Design review of a minibinder against an Amnibacterium MarR family protein

The starting design was a 68-residue minibinder that rested against a MarR family protein from Amnibacterium, mainly through its second and third helices and its C-terminal tail. All structures and effects on binding described here were predicted by computer, not measured in a laboratory.

Target sequence: MSGESLARGVASELANEGFPRVPAQILLRLMVEPSGAMTSGELSRALELSPAAVSGGVRYLGVLGFVRTDVVPGTRRHVYSLPALPWYASTLSQDRYSPLLAVLEAGLGEVEAGPARDRLAEMAAFFRFLRTEMPRLWEAWQRSRG

Starting design: MKFSYKFKDGKYASRGYQKQIVYFFQERGIDFSDYTEEEKEEFLDEFLLNGSEEEIREFARYNLSFFL

Modelled complex:
């Protein structure tokens, strides 16, 4: 089985789970490119996608932080590659909880003591736990890789 | 062949993809009642190409909460 065939299968499964199809195709094609980098034209030809579809797809991946964009030296062409932080690990490595916790912690003392405040406090405790543990899971994974 | 549900009967693949993307845009006033699957894909491609960066970030944030 070729790397490209496997990449198509994984991209299809990501799409089945709700990941937008064209971005998934681009992401997995980059995963199997030996150099780890491709231009828009190379992606368009390899995936048989229009330049417009590729442009929208890399734009989406860029917003997510799943691709790096560099300029090909001596040209105005962009080259796309995968960042050092793997796209599939973003949930564990990014602090998603601090904005929510800031709101909760700023306002919780103004809520009248009682069941409502207790429920909000429990919610804050849960997200504080996640903020602490998710980076630790990421670190544990990295250590398991040797 | 367990790594692809879409070939069982198609419903699993369509359900997951349609649910997240369709719901996001329907909450924002887009009516997909008459769209084929191809037309929904074309709509998404156009949105990713031409949508504002703020709209793209909002869409990505929505999908992350359900997928990643």
């Amino acid at each position: 089985m070729s790397g490209e065939s496997l990449a198509r299968g994984v991209a299809s499964e990501l799409a089945n789970e709700g990941f937008p199809r064209v971005p998934a195709q681009i992401l997995l094609r980059l995963m199997v490119e030996p150099s780890g980098a491709m231009t828009s034209g190379e992606l368009s030809r390899a995936l048989e996608l229009s330049p417009a579809a590729v442009s929208g797809g890399v734009r989406y991946l860029g917003v997510l932080g799943f691709v790096r964009t560099d300029v090909v030296p001596g040209t105005r062409r962009h080259v796309y590659s995968l960042p050092a932080l793997p796209w599939y690990a973003s949930t564990l490595s990014q602090d998603r909880y601090s904005p929510l916790l800031a709101v909760l912690e700023a306002g919780l003392g103004e809520v009248e003591a009682g069941p409502a405040r207790d429920r909000l406090a429990e919610m804050a405790a849960f997200f504080r736990f996640l903020r602490t543990e998710m980076p630790r899971l990421w670190e544990a994974w990295q250590r398991s890789r040797g | 062949m367990k790594f692809s549900y879409k070939f069982k009967d198609g419903k699993y693949a369509s359900r997951g993809y349609q649910k997240q993307i369709v719901y996001f845009f329907q909450e924002r006033g887009i009516d997909f009642s008459d769209y084929t699957e191809e037309e929904k894909e074309e709509f998404l491609d156009e949105f990713l190409l031409n949508g504002s960066e703020e709209e793209i970030r909002e869409f990505a944030r929505y999908n992350l909460s359900f997928f990643l």

In the binder's second helix, Leu48 lay against target Pro23, Gly56 and Tyr60, and Glu41 formed a salt bridge with target Arg21. The backbone of binder Leu48, Leu49 and Gly51 hydrogen-bonded to target Arg59. The third helix covered target Pro20, Tyr60, Val63 and Leu64, and the tail reached target Glu17, Phe19 and Thr91. Each round made swaps in the incumbent, the best binder so far, and was judged against it.

Round 1 put aspartate in place of Leu48, alanine in place of Leu64 and phenylalanine in place of Leu68. Predicted affinity fell, and the starting design stayed. No reliable pose emerged. Burying a carboxylate against target Pro23 and Tyr60 was a plausible cost, though the swaps were not separated.

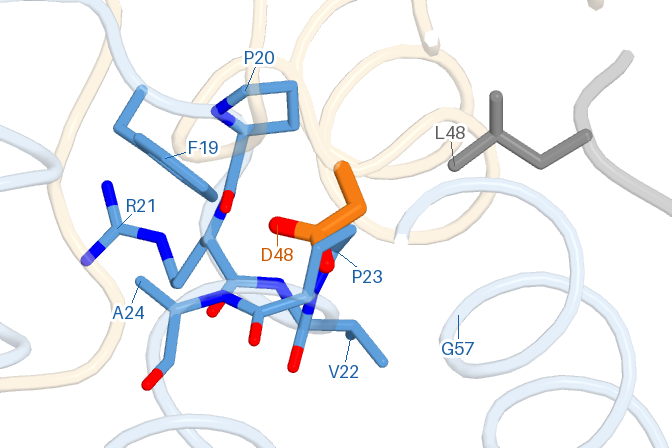
Aspartate in place of Leu48, overlaid on the earlier pose near target Pro20 and Pro23, with the old side chain gray, the new one orange and target residues blue. Each close-up shows one of several predicted models, with close polar atoms joined by dashes; the text goes by what most predictions agree on, which may be fewer bonds.

Round 2 tried lysine in place of Glu41. Predicted affinity barely moved, so it was not kept. The salt bridge to target Arg21 gave way to neighboring positive charges, while binder Asn63 gained a hydrogen bond to the backbone of target Gly18. The bridge appeared dispensable.

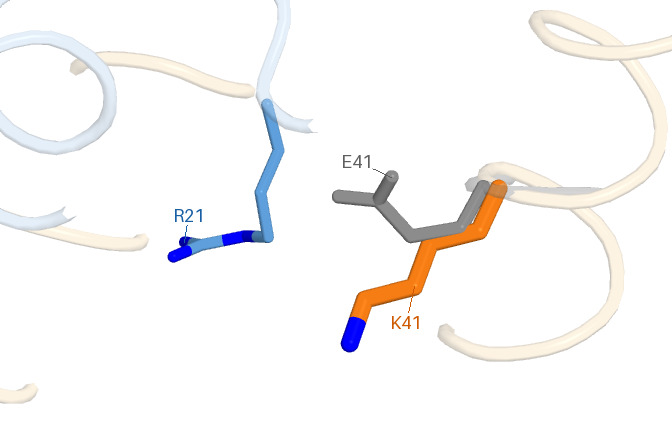
Lysine in place of Glu41, beside target Arg21.

In round 3, phenylalanine in place of Leu48 was predicted to strengthen binding, and this design became the incumbent. The ring retained leucine's contacts and also reached target Pro20, while binder Asp45 settled against target Ala53. A broad aromatic face probably covered this patch of prolines, glycine and tyrosine more fully.

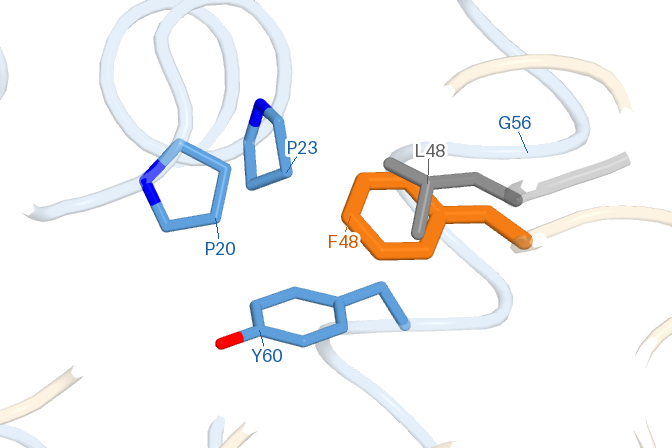
Phenylalanine in place of Leu48, among target Pro20, Pro23, Gly56 and Tyr60.

Round 4 combined glutamate in place of Lys11 with histidine in place of Asp45. The pair was predicted to be harmless but no improvement, and was set aside. Binder position 11, in a loop, had no lasting target contact either way. Histidine added target Val22 to the Ala53 contact, perhaps offset by binder Tyr17 leaving target Phe19 and Pro20, and binder Leu49 leaving target Ala52.

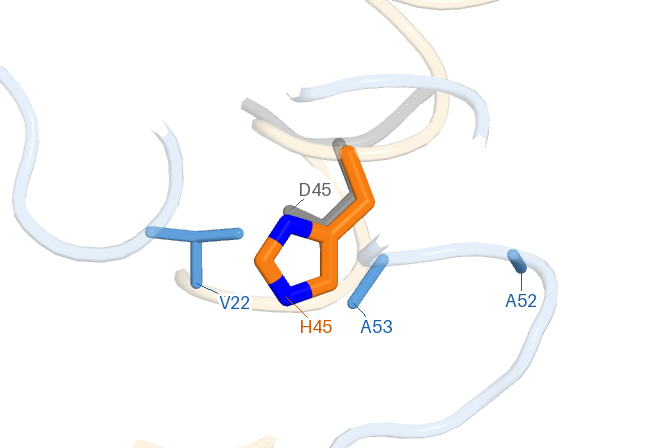
Histidine in place of Asp45, near target Val22, Ala52 and Ala53.

Round 5 introduced methionine in place of Phe48, tyrosine in place of Arg57 and glutamate in place of Ser65. Predicted affinity dropped sharply, and all were discarded. The complex could not be placed with confidence. Binder Ser65 had made no stable contact, so likelier causes were losing the ring at 48 or the third-helix arginine, which had lain against target Val63 and hydrogen-bonded to its backbone.

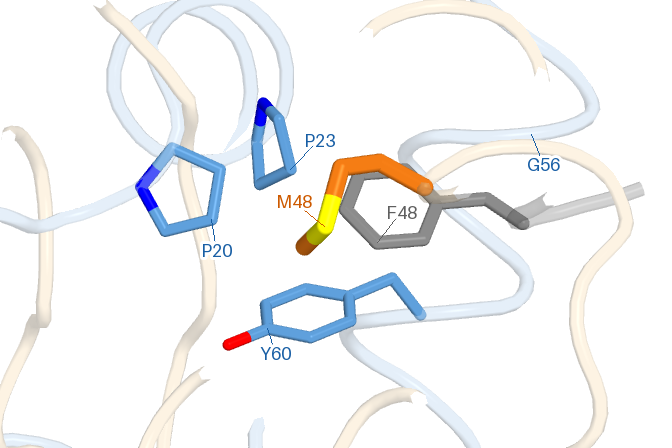
Methionine in place of Phe48, overlaid on the earlier pose with target Pro20, Pro23, Gly56 and Tyr60.

Round 6 brought arginine in place of Glu41, glycine in place of Ser52 and tyrosine in place of Phe67. The predicted effect was strongly negative, and the incumbent stood. No trustworthy pose remained to explain it. Binder Glu41 and Ser52 had only grazed the target, whereas Phe67 had nestled against target Leu14 and Phe19, where an added hydroxyl may have fitted poorly.

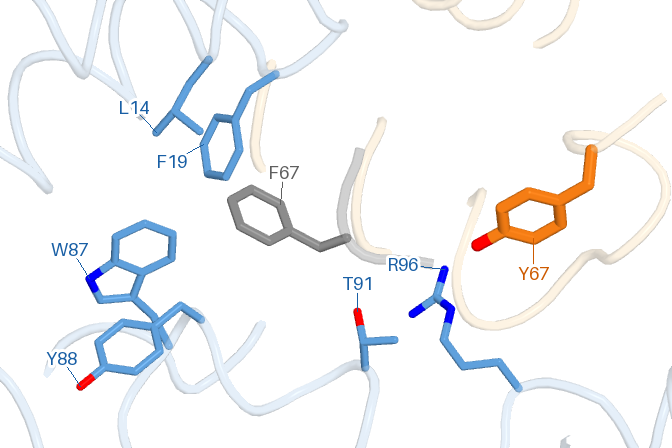
Tyrosine in place of Phe67, overlaid on the earlier pose near target Leu14, Phe19 and Thr91.

Round 7 tested glutamate in place of both Lys11 and Leu49. Predicted affinity held level, and neither was adopted. Binder position 11 again stayed clear. At 49, nonpolar contact with target Ala52, Ser55 and Gly56 was exchanged for hydrogen bonds to Ser55 and the Gly56 backbone, apparently an even trade. The backbone bond to target Arg59 survived.

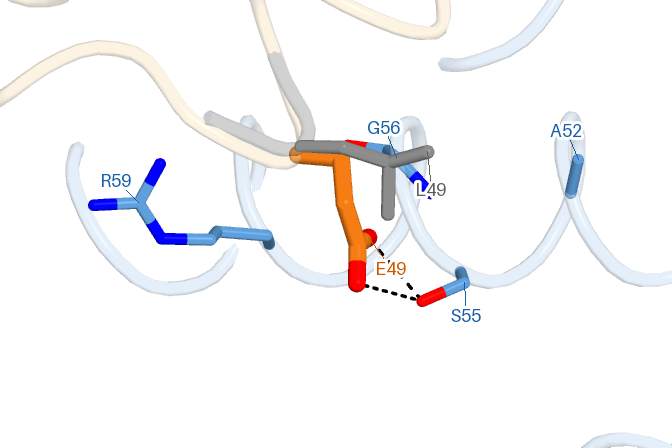
Glutamate in place of Leu49, with target Ala52, Ser55, Gly56 and Arg59.

With phenylalanine in place of Leu68 in round 8, predicted affinity rose, giving a new incumbent. The leucine had leaned on target Arg96, its backbone bonded to target Thr91. The phenylalanine lay against target Trp87 and Thr91, with the backbone now bonded to Arg96. Aromatic contact with the tryptophan may have outweighed binder Tyr17 losing target Phe19 and Pro20. The same swap had been in round 1, where its companions presumably caused the decline.

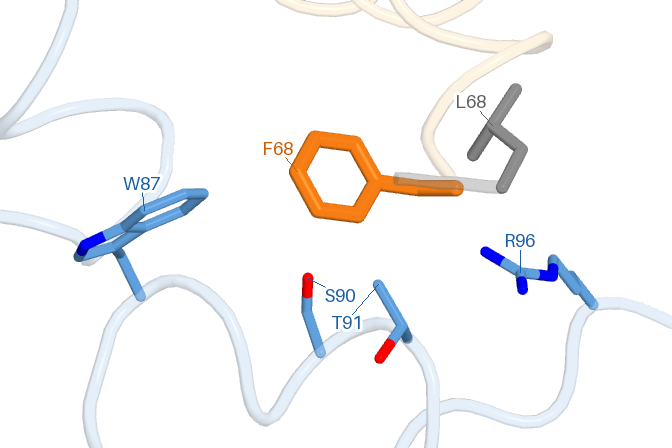
Phenylalanine in place of Leu68, beside target Trp87, Thr91 and Arg96.

Round 9 paired alanine in place of Arg57 with tryptophan in place of Phe66. This was predicted to weaken binding greatly and was rejected. Alanine scarcely reached target Val63, which binder Glu53 also left, and tryptophan lost the tail's light touch on target Glu17. Binder Phe68 came off target Thr91, although binder Leu64 met target Leu64. Uncovering Val63 was a plausible cause, but the tryptophan could also have contributed.

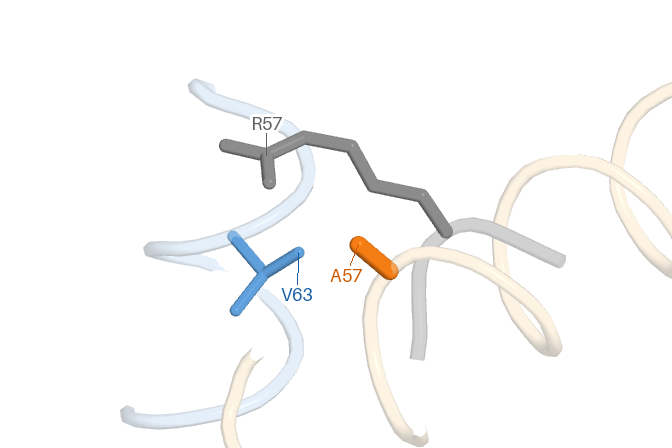
Alanine in place of Arg57, next to target Val63.

Round 10 placed alanine at Gly51, threonine at Asn63 and leucine at Phe67. The set was predicted to be helpful and was carried forward. Ala51 kept the backbone bond to target Arg59, and Thr63 only brushed the target. The tail changed most: where Phe67 had met target Leu14 and Glu17, Leu67 lay against target Phe66, Trp87, Ser90 and Thr91, its backbone bonded to target Arg96. Binder Phe68 moved from target Thr91 to target Phe66 and Gln94. Better seating on this aromatic surface was a reasonable explanation, though no swap was isolated.

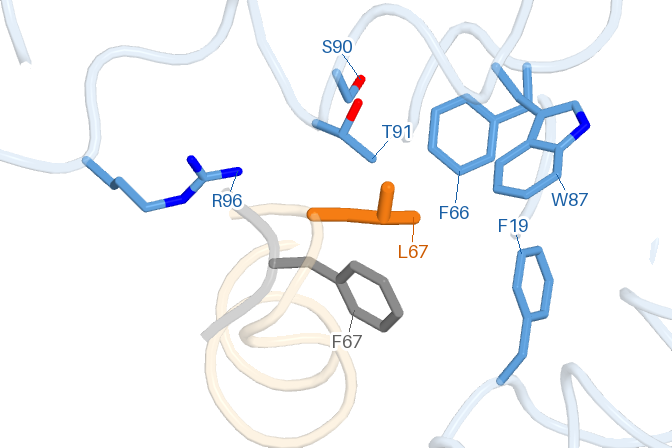
Leucine in place of Phe67, with the old binder overlaid on the new pose near target Phe66, Trp87 and Thr91.

Round 11 used phenylalanine in place of Leu49 and leucine in place of Thr63. Predicted affinity decreased steeply, and neither was retained. There was no dependable pose. Binder Thr63 had been peripheral, while Leu49 had sat close against the target helix at Ser55 and Gly56. That spot had accepted flexible glutamate but may have lacked room for a ring.

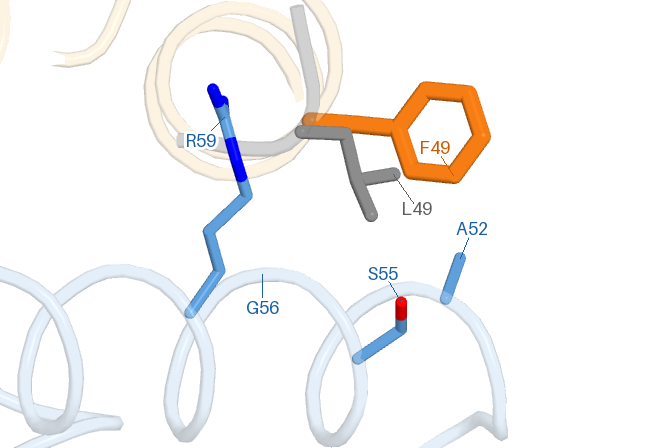
Phenylalanine in place of Leu49, near target Ala52, Ser55, Gly56 and Arg59.

Round 12 put tryptophan in place of both Tyr5 and Asn50, and isoleucine in place of Phe48. Together they were predicted to be very harmful and were dropped. Isoleucine kept target Pro20 and Tyr60 but lost Pro23 and Gly56, and binder Asp45 and Leu49 lost contacts along the same target helix. Binder Trp5 gave up tyrosine's contact with target Arg21, and Trp50, like the asparagine, only skimmed target Arg59. Despite gains by binder Ile56 and Leu67, the second helix seemed less well seated.

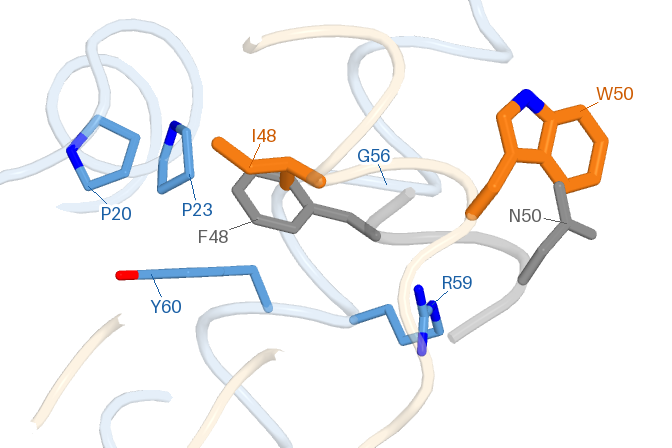
Isoleucine in place of Phe48 and tryptophan in place of Asn50, with target Pro20, Pro23, Gly56, Arg59 and Tyr60.

Serine in place of Asp45, in round 13, left predicted affinity essentially unchanged and was not taken up. Aspartate had rested on target Ala53, while serine made only glancing contact with target Ala52, Ala53 and Gly56. The charge was apparently unnecessary.

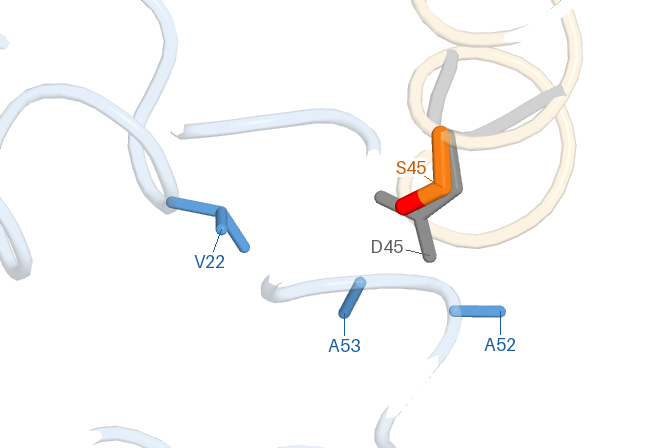
Serine in place of Asp45, near target Val22, Ala52 and Ala53.

Round 14 combined lysine in place of Glu41 with isoleucine in place of Leu67. The predicted effect was negative, so the incumbent remained. The pose shifted and the salt bridge to target Arg21 vanished. Ile67 left the surface around target Trp87 for target Glu17, Gly18 and Phe19, and binder Phe68 traded target Phe66 and Gln94 for Thr91. Since the lysine alone had been neutral earlier, isoleucine's branching near the backbone was the likelier culprit.

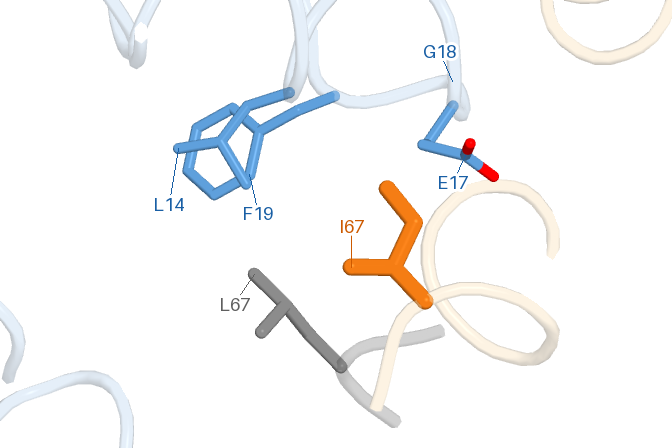
Isoleucine in place of Leu67, with the old binder overlaid on the new pose near target Glu17, Gly18 and Phe19.

In round 15, phenylalanine in place of Ala60 was predicted to weaken binding severely and was discarded. No credible pose was found. The alanine had held the third helix close against target Leu64, probably leaving too little space for a ring.

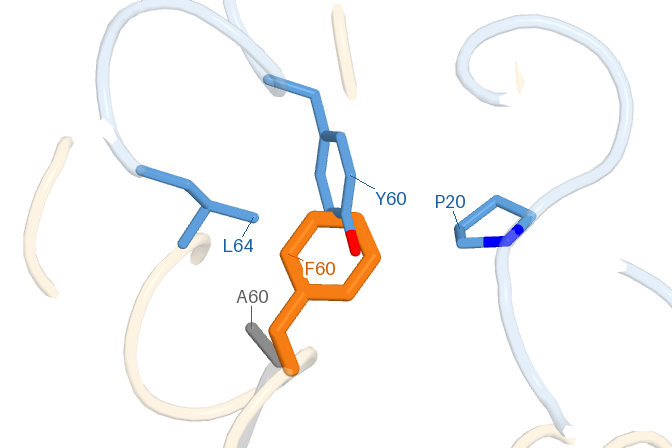
Phenylalanine in place of Ala60, overlaid on the earlier pose with target Pro20, Tyr60 and Leu64.

Round 16 introduced threonine in place of Asp45 and phenylalanine in place of Leu64. Predicted affinity increased, and the pair entered the incumbent. Thr45 covered target Ala52 as well as Ala53, and Phe64 extended leucine's contact with target Phe19 to Glu17 and Gly18. Binder Gln18 gained a hydrogen bond to the backbone of target Ala15, and binder Ala60 met target Tyr60, while the tail lost target Gln94 and binder Phe66 left Glu17. Threonine's methyl group and the wider ring could each have improved the fit.

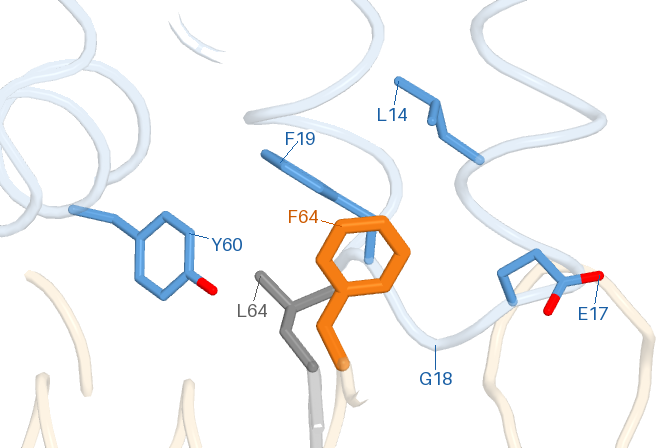
Phenylalanine in place of Leu64, against target Glu17, Gly18 and Phe19.

Round 17 tried lysine in place of Arg57 and valine in place of Phe68. The predicted effect was neutral, and neither was kept. Lysine still lay on target Val63, consistent with a need for a long, flexible chain. Valine gave up target Leu64 and Phe66 and merely brushed target Arg96. The contacts did not explain why that cost so little.

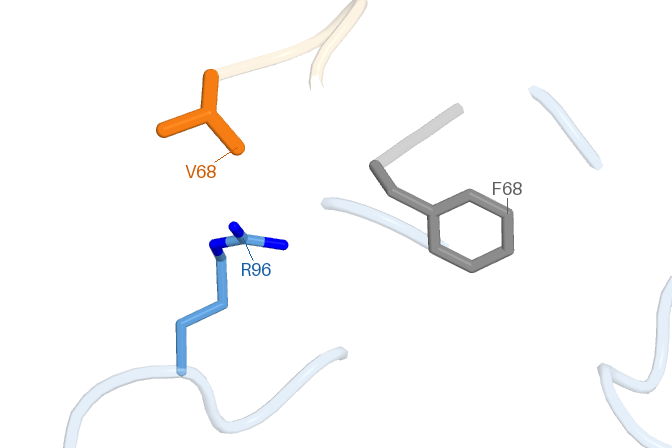
Valine in place of Phe68, with the old binder overlaid on the new pose beside target Arg96.

The best design overall came from round 16, carrying Thr45, Phe48, Ala51, Thr63, Phe64, Leu67 and Phe68. It had a confidently modelled interface and was predicted to bind far more strongly than the starting design.

Final design: MKFSYKFKDGKYASRGYQKQIVYFFQERGIDFSDYTEEEKEEFLTEFFLNASEEEIREFARYTFSFLF

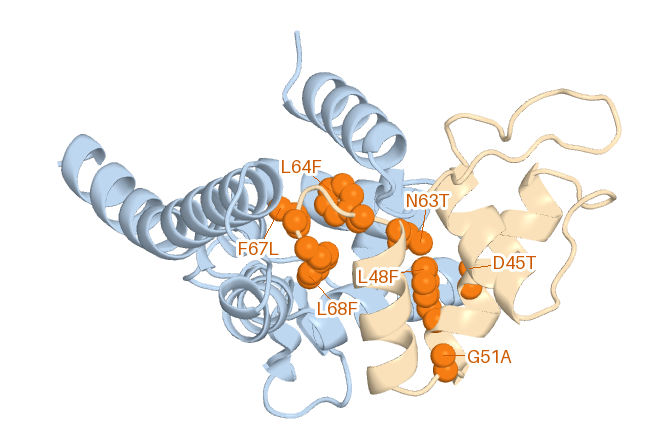
The final complex, with the target pale blue, the binder pale orange and side chains that differ from the start as orange spheres.

The predictions favored close nonpolar coverage of this target. The clearest preference was phenylalanine at binder position 48, over target Pro20, Pro23, Gly56 and Tyr60. Around it, binder Ile56 and Phe59 covered target Tyr60, a small residue at 60 sat against target Leu64, and arginine or lysine at 57 lay on target Val63. The binder backbone at 48, 49 and 51 held target Arg59. In the tail, the favored arrangement had phenylalanine at 64 on target Phe19 and leucine at 67 against target Phe66, Trp87 and Tyr88, though both arrived with other swaps. Phenylalanine at 68 helped when introduced but later appeared replaceable. Binder positions 11, 41 and 45 were tolerant, and 49 accepted leucine or glutamate.

The predictions argued most directly against a bulky ring at binder position 60. On the weaker evidence of combined swaps, they also disfavored aspartate, methionine or isoleucine at 48, phenylalanine at 49, alanine or tyrosine at 57, and tyrosine or isoleucine at 67.